# Computed Substitution Effects in an Antibody Fv Against a Cellobiose-Specific IIB Protein

The target was the cellobiose-specific IIB component of a bacterial PTS system from Entomoplasmatales, possibly one domain of a longer protein. In sugar uptake, IIB proteins relay a phosphoryl group towards the incoming sugar. The binder was an antibody Fv, with a heavy chain (HC) and a light chain (LC).

Target sequence: MKKILLCCSAGFSTSVLVEKMYNWFDDNDIDVRLEAVPLAQVKSIVTEWDMVLIAPQMAYAINEIKALTDKPVAAIPAAIYQNGSGKEVAELAMSLYK

Starting binder sequence: VH: EVQLEQSGAELMKPGASVKISCKATGYIFLFRSSEWIKQRPGHSLEWIGEIYVGDGETYYNEKVKGKVTFTADASSNTAYMQLSSLTSEDSAVYYCARWYRSNLYWGQGTTLTVSS VL: DIELTQSPATLSVTPGDSVSLSCRASQSVFFNLHWYQQKSHESPRLLIKYAPLRTSGIPSRFSGSGSGTDFTLSINSVETEDFGVYFCQQNMGIKGTFGGGTKLDIK

This is the structural model for those sequences.
């Protein structure tokens, strides 16, 4: 089971993105735990997670988050985030696993 | 259609153990957790924990440590919950549930009655 | 642990009334809050997920709102089939917790 943390700001579009990502993972038989959290909460939980994806609005925090974990940390390109592309964000996540 | 079928009602004495099963049929999705939820009469839903049927990874509510054990059989897509050292406080309906494509599918529930 | 407090415990209404059910979290759950309906002798049914997202097949008279600690389930023009118990659930992190429920009764 893959544990993916999404660091983002609150909003309806983020709820939709999470749902679309889960749908893509289910369609591809990939077992995941995906959770969206604000930046302030990342520090307290990041050690339990296998990777962190960062919404483009939070990209300034990437080095701070990389300092908290030895797991992959990547910013989501603005284009795929703004389009709400669950497939492309899920594919980004999968590309970070070895 | 996706269905979760739970084992039938159980009438048990205090101190016994019981094992409840939850089998997924229809479209088989081995890769999502089986969630277990307890509901005592007149009470809210209580999350017991989860097991990932594919790899056997388990997570338990701290309140049920030592009481509950999850197991799974991936070949039959079946999750199991064993309760030990039964007391009257274990009398409840027990549900299993699984997420698939933004829906949560529930089993029909298994009623456990523990009476002296 | 994150505690969810639902209010009121019971709400008595006449069909056609509009109602709002409250769920308050002891600490922020962001938008990771879900609403369930349970009718007598039935398994719960997922109504609303991730705060505002209606599950497929749920009538548009049901809506969810809120984020952080304060969440609301609204039912516009209650129908006789809507009576039952409503639970909120958070699943931020691995451990999920449920609120105590709000019983929607006929007046």
């Amino acid at each position: 089971m893959k544990k993916i943390l999404l660091c983002c700001s609150a909003g309806f579009s983020t709820s939709v993105l999470v749902e679309k990502m889960y749908n893509w993972f289910d369609d591809n038989d990939i077992d995941v735990r995906l959770e969206a959290v604000p930046l302030a909460q990342v520090k307290s939980i990041v050690t339990e997670w296998d990777m962190v994806l960062i919404a483009p609005q939070m990209a300034y925090a990437i080095n701070e988050i990389k300092a908290l974990t030895d797991k992959p940390v990547a910013a989501i390109p603005a284009a795929i985030y703004q389009n709400g592309s669950g497939k492309e964000v899920a594919e980004l996540a999968m590309s970070l696993y070895k | 259609e996706v269905q979760l079928e739970q084992s039938g009602a159980e009438l048990m004495k205090p101190g016994a153990s019981v094992k409840i099963s939850c089998k997924a049929t229809g479209y088989i999705f081995l890769f999502r957790s089986s969630e277990w939820i307890k509901q005592r009469p007149g009470h809210s839903l209580e999350w017991i924990g989860e097991i990932y049927v594919g790899d056997g990874e388990t997570y338990y509510n701290e309140k049920v440590k030592g009481k509950v054990t999850f197991t799974a059989d991936a070949s039959s897509n079946t999750a199991y919950m064993q309760l030990s050292s039964l007391t009257s406080e274990d009398s409840a309906v027990y549900y299993c549930a699984r997420w698939y494509r933004s829906n949560l599918y529930w089993g029909q529930g298994t009623t456990l009655t523990v009476s002296s | 642990d994150i505690e969810l407090t639902q209010s009121p415990a019971t709400l008595s209404v006449t069909p056609g009334d509009s109602v709002s059910l409250s769920c308050r979290a002891s600490q922020s759950v962001f938008f990771n809050l879900h609403w369930y309906q349970q009718k007598s002798h039935e398994s719960p049914r997922l109504l609303i997920k991730y705060a505002p997202l209606r599950t497929s097949g749920i009538p548009s008279r049901f809506s969810g709102s809120g984020s952080g600690t304060d969440f609301t389930l609204s039912i516009n023009s209650v129908e006789t089939e809507d009576f039952g118990v409503y639970f909120c659930q958070q699943n931020m992190g691995i451990k999920g917790t449920f609120g105590g429920g709000t019983k929607l009764d006929i007046k």

Residues were numbered sequentially along each chain shown, and binder residues carry the prefix HC or LC. In the starting model, the two chains divided the target site between them. HC faced a largely charged and polar area: M1, K3, N23, D26, D27, D29 and D31. Its R32 and R101 formed salt bridges with D26 and D27, and its E57 formed one with K3. LC covered a more nonpolar area, with F30 and F31 against the target's C8–A10 loop, the start of the following helix and the strand around A36. LC L53 and P52 lay on F12, while LC K49 formed a salt bridge with E19.

Both structures and outcomes were computed, not measured: the effect of each substitution was judged by how favourably a structure prediction model rated the resulting interface. Each mutant carried one substitution and was compared with the baseline, meaning the best design so far.

## 1. LC G93N

The substitution G93N in CDR-L3 of LC had a positive predicted effect, and the mutant became the new baseline. G93 had formed backbone H-bonds to target residues R33 and E35. N93 kept only the one to E35, but the neighbouring LC I94 now packed against R33. The gain may reflect the added polar side chain or the new contact beside it; the contacts do not settle which.

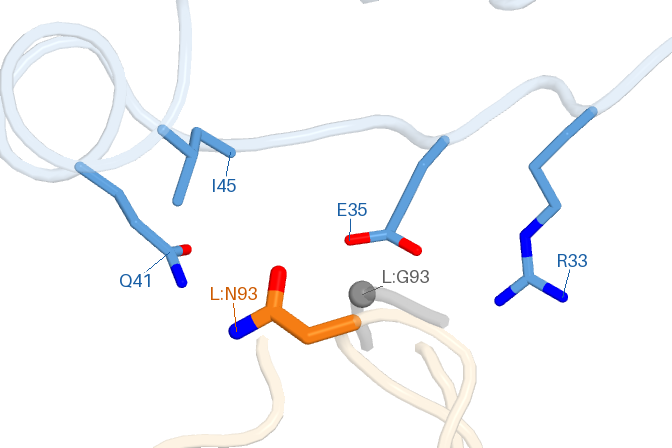
Close-up of LC G93N, with the old side chain in gray, the new one in orange and target residues R33, E35, Q41 and I45 in blue. Throughout, dashed lines are the polar contacts of just the one model drawn; the discussion ignores those that don't recur across predictions.

## 2. LC F31I

Replacing F31 with isoleucine in CDR-L1 of LC increased predicted affinity by a large margin, and F31I was carried forward. F31 had packed on target residues A10, T14, S15, V18 and A36. I31 gave up V18 but held the other four, and LC Y50 gained packing on S15. A plausible reason is size: the smaller nonpolar side chain may have fitted better among these mostly small residues.

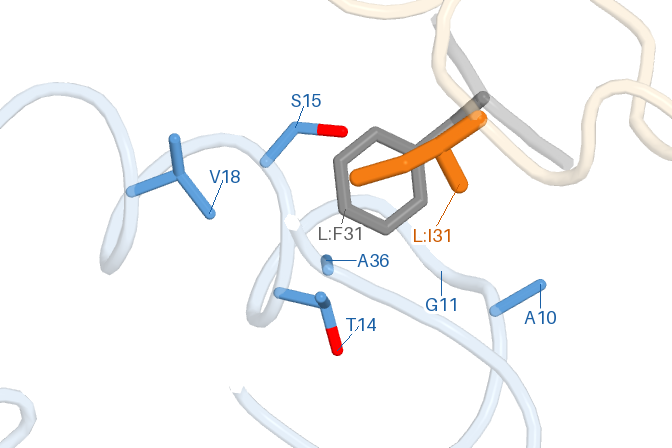
Close-up of LC F31I with target residues A10, G11, T14, S15, V18 and A36.

## 3. LC L53S

With L53S in CDR-L2 of LC, predicted affinity decreased sharply, so the baseline was unchanged. L53 had packed on F12, S15, V16 and E19 of the target. S53 kept none of that packing and offered only an H-bond to E19, while LC I31 lost its contact with S15. Serine is small and polar, and was probably a poor substitute for leucine beside F12 and V16.

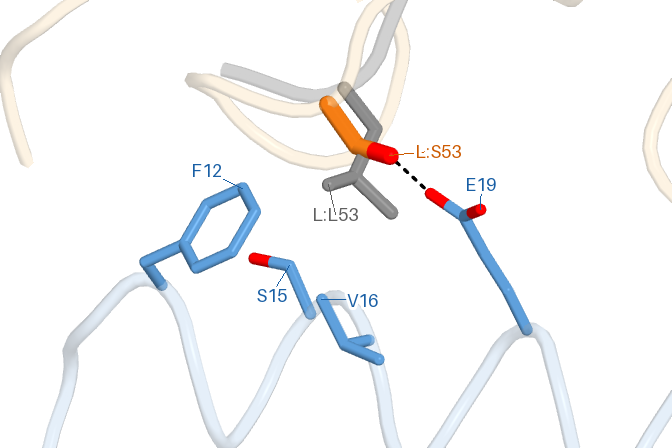
Close-up of LC L53S with target residues F12, S15, V16 and E19.

## 4. LC K49Y

The predicted effect of K49Y, a framework substitution in LC, was negative, and the baseline stood. K49 had formed a salt bridge with target residue E19. Y49 still reached E19, through an H-bond and packing, but carried no charge. Losing the attraction between opposite charges likely outweighed the new contacts.

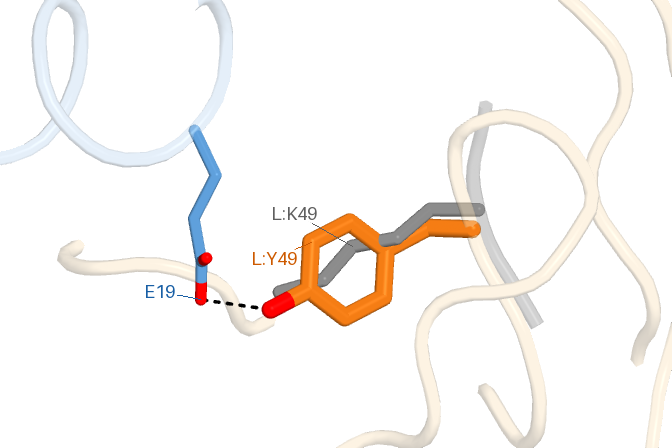
Close-up of LC K49Y with target residue E19.

## 5. LC Y50E

Y50E, in CDR-L2 of LC, had a strongly negative predicted effect and was not retained. Y50 had packed on S15 and V18 of the target and formed a backbone H-bond to S15. E50 preserved that H-bond and the S15 packing but lost V18, and both LC I31 and LC P52 lost their packing on S15. A charged side chain was probably ill suited to a place where an aromatic ring had rested on valine.

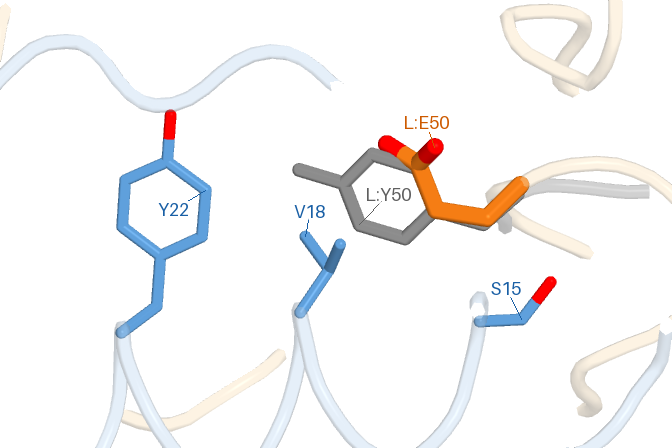
Close-up of LC Y50E with target residues S15, V18 and Y22.

## 6. HC S102M

The substitution S102M in CDR-H3 of HC left predicted affinity about the same, and the baseline was kept. S102 had packed on target residue E19, with side-chain H-bonds to the E19 backbone and to N23. M102 formed neither H-bond but packed on E19 and Y22. The extra nonpolar packing may have roughly offset the lost polar contacts.

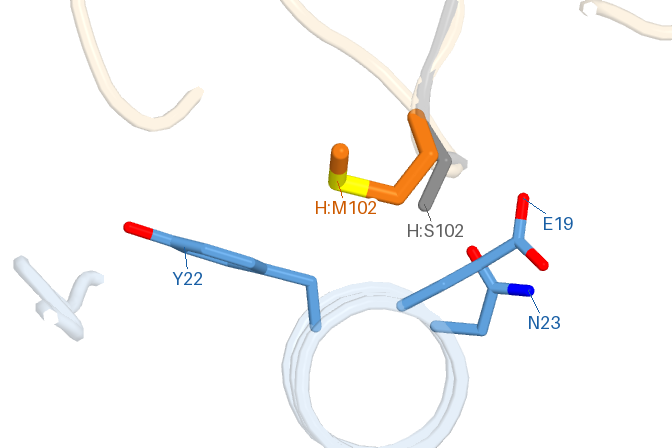
Close-up of HC S102M with target residues E19, Y22 and N23.

## 7. LC Y50F

For Y50F, in CDR-L2 of LC, the predicted effect was close to neutral, and the baseline did not change. F50 maintained the backbone H-bond to target residue S15 and the packing on S15 and V18, and added Y22. Nearby, LC S28 gained a backbone H-bond to Q41, and LC K49 packed on E19. Because the aromatic ring stayed while the hydroxyl went, the hydroxyl seems to have mattered little here.

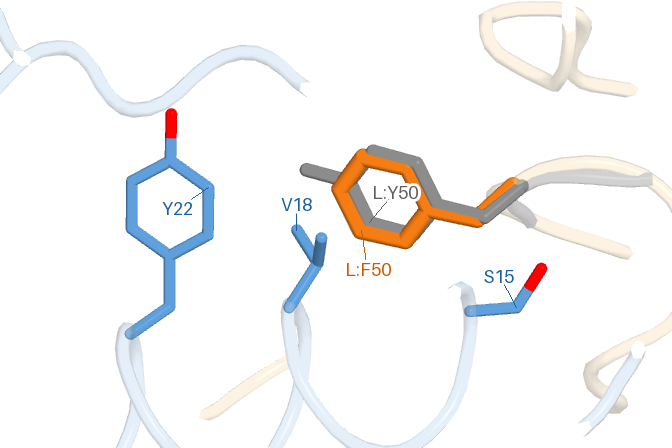
Close-up of LC Y50F with target residues S15, V18 and Y22.

## 8. LC F30R

F30R, in CDR-L1 of LC, caused a large decrease in predicted affinity and was set aside. F30 had packed on six target residues: C8, S9, A10, A36, V37 and P38. R30 touched only P38. Elsewhere, LC I31 and LC N32 lost their contacts with A36, and LC M92 its packing on Q41; an H-bond from HC Y59 to K3 was the one gain. A long, charged side chain was likely unsuited to this mainly nonpolar pocket.

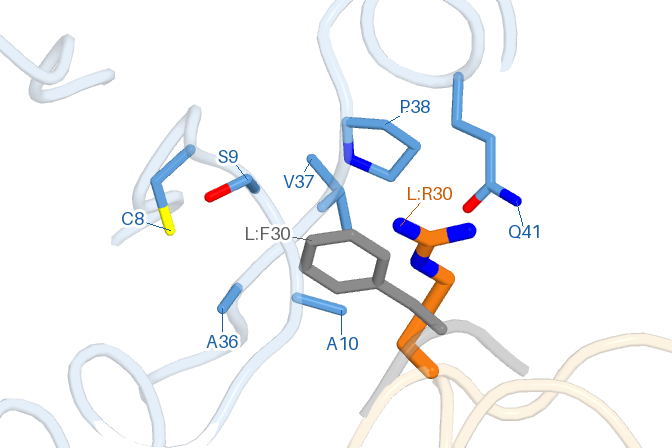
Close-up of LC F30R with target residues C8, S9, A10, A36, V37, P38 and Q41.

## 9. LC F30Y

At the same LC position, F30Y also lowered predicted affinity, though less severely than F30R, and the baseline remained in place. Y30 kept the packing on S9, A10, A36, V37 and P38 of the target, lost that on C8, and gained H-bonds to the backbone of C8, S9 and A10. These contacts look favourable and do not explain the decline. One possibility is that a polar hydroxyl was costly to bury in a pocket that had held a plain aromatic ring.

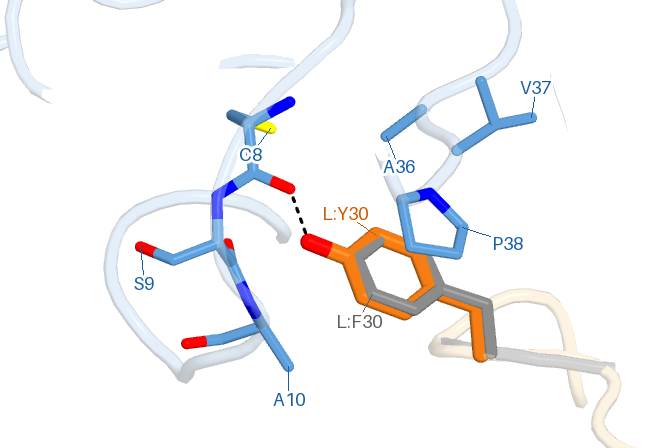
Close-up of LC F30Y with target residues C8, S9, A10, A36, V37 and P38.

## 10. HC R101P

The predicted effect of R101P in CDR-H3 of HC was negative, and the mutant was not adopted. R101 had packed on target residues N23 and D27, formed a salt bridge with D27 and made a backbone H-bond to D26. P101 only packed on D26. HC Y52 also lost its contact with D31, and HC S102 its packing on E19. The simplest inference is that uncharged proline could not replace arginine's attraction to the acidic D27.

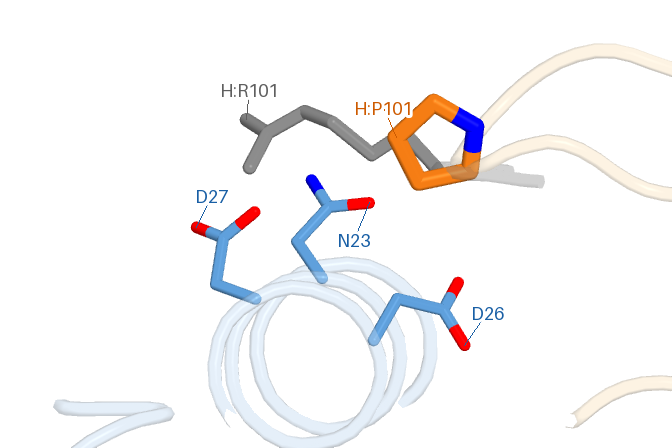
Close-up of HC R101P with target residues N23, D26 and D27.

## 11. HC F31I

F31I in CDR-H1 of HC, a different position from LC F31I, produced no clear change in predicted affinity, so the baseline was retained. Both F31 and I31 packed on target residues D29 and D31. With the same contacts made by either nonpolar side chain, the aromatic ring appears not to have been essential.

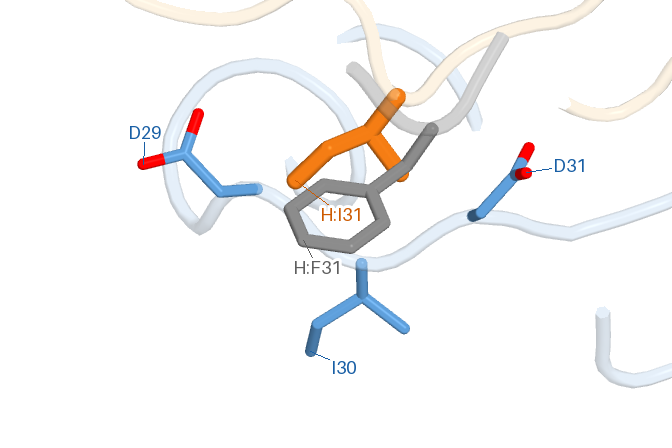
Close-up of HC F31I with target residues D29, I30 and D31.

## 12. LC L53N

Predicted affinity fell greatly with L53N in CDR-L2 of LC, and the baseline was left as it was. N53 packed on target residue S15 and formed H-bonds to the S15 backbone and to E19, but it lost L53's packing on F12 and V16. LC P52 also lost its contact with S15. As with L53S, new polar contacts probably did not make up for the missing nonpolar ones.

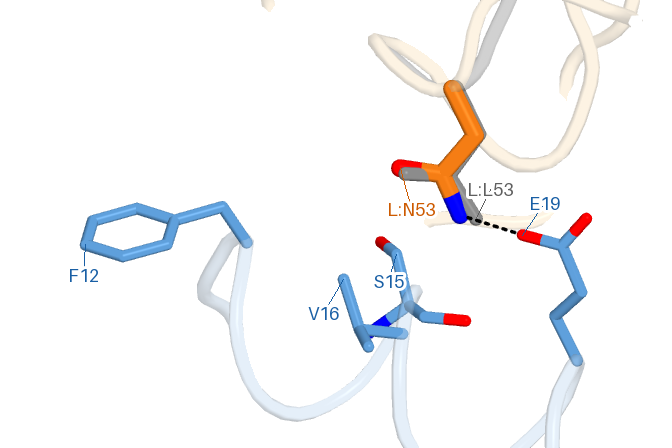
Close-up of LC L53N with target residues F12, S15, V16 and E19.

## 13. HC R32H

R32H, in CDR-H1 of HC, had a strongly negative predicted effect and was rejected. R32 had packed on Y22 of the target and formed a salt bridge with D26. H32 lost both and made only marginal contact with D31. The disturbance spread: HC Y52, Y59 and R101 lost packing on D31, M1 and N23, respectively, while HC F29, LC I31 and LC N91 gained contacts with D29, G11 and E35. Losing arginine's charge beside D26 was a likely contributor.

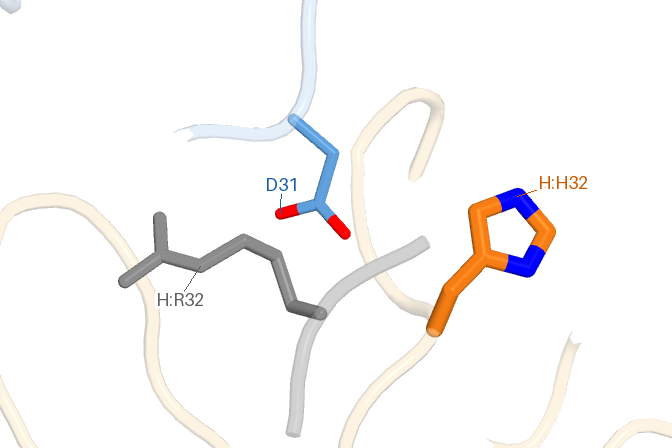
Close-up of HC R32H with target residue D31, the old binder laid onto the new pose.

## 14. LC N93V

Substituting valine for the asparagine introduced earlier, N93V in CDR-L3 of LC decreased predicted affinity, and N93 stayed in the baseline. N93 had formed a backbone H-bond to target residue E35 and an H-bond to W49. V93 kept the first, lost the second and packed on I45 instead. Valine's nonpolar side chain cannot form an H-bond, which may be why the exchange was unfavourable.

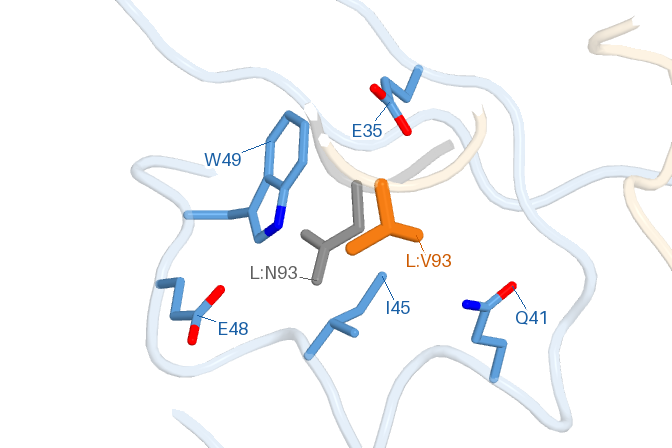
Close-up of LC N93V with target residues E35, Q41, I45, E48 and W49.

## 15. HC R101E

With R101E in CDR-H3 of HC, the predicted loss was large, exceeding that of R101P, and the baseline was preserved. E101 maintained the backbone H-bond to target residue D26, but lost the packing on N23 and D27 and the salt bridge with D27. It also brought a negative charge close to both D26 and D27. Repulsion between like charges is the probable reason.

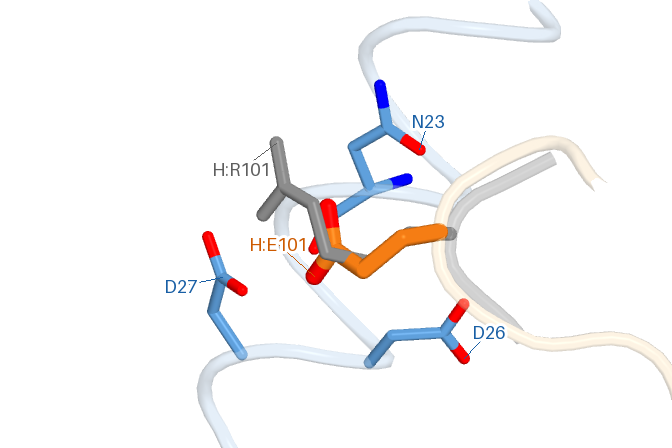
Close-up of HC R101E with target residues N23, D26 and D27.

## 16. LC I94F

The substitution I94F in CDR-L3 of LC increased predicted affinity, and the mutant became the baseline. I94 had packed on R33 of the target; F94 packed on K3, R33 and W49. Around it, HC E57 gained packing on M1 and HC Y59 an H-bond to K3, while HC Y52, HC Y59 and LC M92 lost packing on D31, M1 and Q41, respectively. The larger aromatic side chain's broader contact probably accounted for the gain.

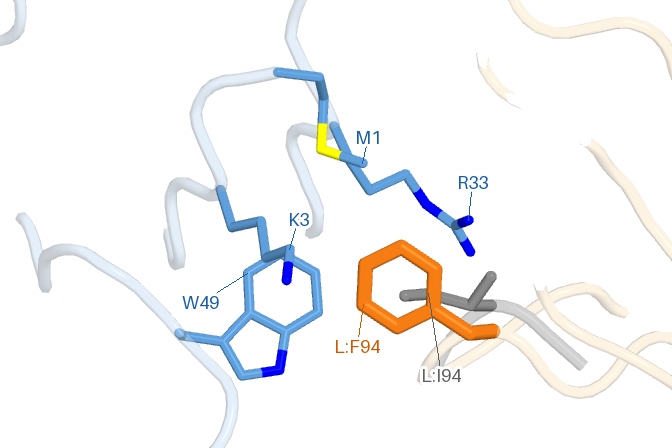
Close-up of LC I94F with target residues M1, K3, R33 and W49.

## 17. HC F31H

F31H, in CDR-H1 of HC, was predicted to be about neutral and did not displace the baseline. H31 retained the packing on target residues D29 and D31, added packing on D26, and formed H-bonds to both the side chain and the backbone of D26. These additions brought no clear predicted benefit, and the contacts do not show why.

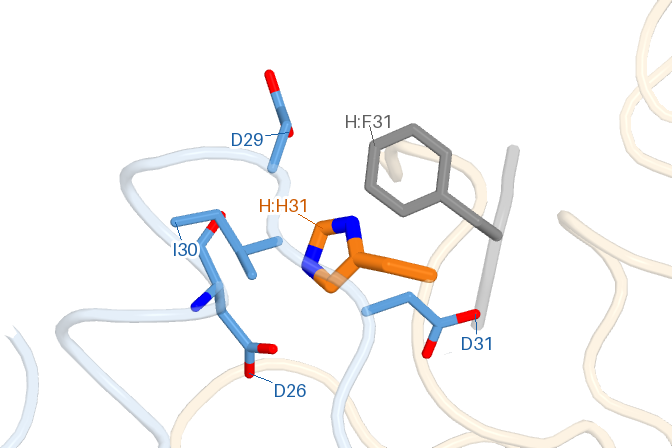
Close-up of HC F31H with target residues D26, D29, I30 and D31.

## 18. LC P52V

P52V, in CDR-L2 of LC, left predicted affinity essentially unchanged, and the baseline kept its proline. P52 had packed on F12 and S15 of the target, whereas V52 packed on F12 alone. Both side chains are nonpolar, so the retained contact with F12 may have been enough.

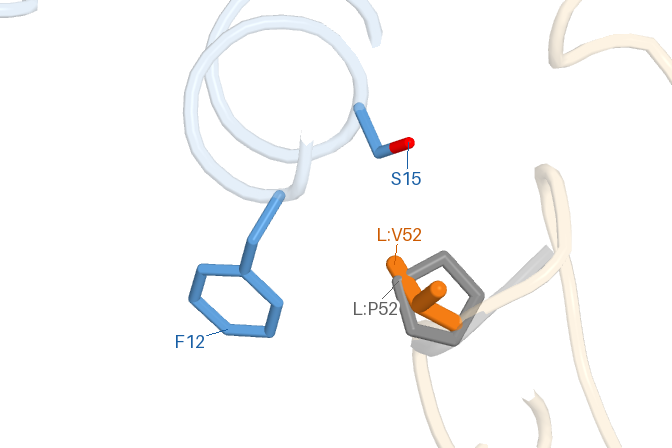
Close-up of LC P52V with target residues F12 and S15.

## The Final Design

The best design combined three LC substitutions, G93N, F31I and I94F, and its predicted affinity was far higher than that of the starting binder.

Final binder sequence: VH: EVQLEQSGAELMKPGASVKISCKATGYIFLFRSSEWIKQRPGHSLEWIGEIYVGDGETYYNEKVKGKVTFTADASSNTAYMQLSSLTSEDSAVYYCARWYRSNLYWGQGTTLTVSS VL: DIELTQSPATLSVTPGDSVSLSCRASQSVFINLHWYQQKSHESPRLLIKYAPLRTSGIPSRFSGSGSGTDFTLSINSVETEDFGVYFCQQNMNFKGTFGGGTKLDIK

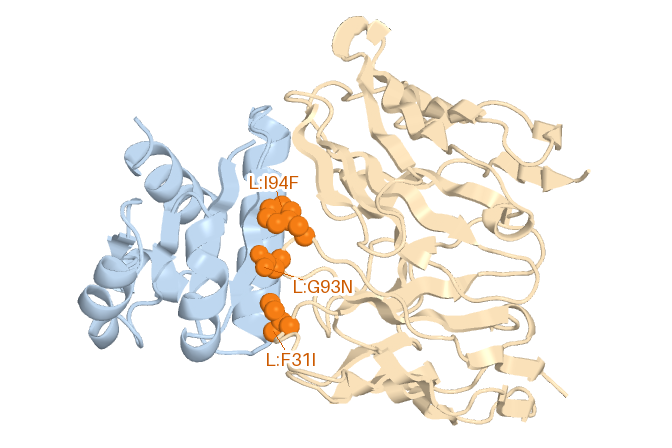
The whole final complex, with the target in pale blue, the binder in pale orange and the side chains that differ from the start as orange spheres.

## What This Target Wants From a Binder

The predictions favored a binder that matched the two characters of the site. On the nonpolar side, LC L53 was a key position: leucine covered F12 and V16, and both small polar replacements were heavily penalised. LC F30 called for a plain aromatic side chain, since arginine was strongly disfavored and even tyrosine was worse. At LC 31, isoleucine was preferred to phenylalanine. LC 50 accepted tyrosine or phenylalanine but not glutamate, and LC 52 accepted proline or valine.

On the acidic side, the predictions favored arginine at HC 32 and HC 101, facing D26 and D27. Histidine at HC 32 was poorly tolerated, as was glutamate at HC 101, with proline there less damaging but still unfavorable. LC K49, opposite E19, was likewise better than tyrosine.

At the edge formed by K3, R33, E35 and W49, asparagine was favored at LC 93 over glycine and valine, and phenylalanine at LC 94 over isoleucine. HC 31 and HC 102 were more permissive, with every replacement tried there roughly neutral.

The main things to avoid, according to these predictions, were polar or charged side chains in the nonpolar LC contacts and the loss or reversal of positive charge opposite the target's acidic residues. New H-bonds alone were an unreliable guide: several mutants gained them and still fared worse. Whether any of these designs binds the target remains unknown.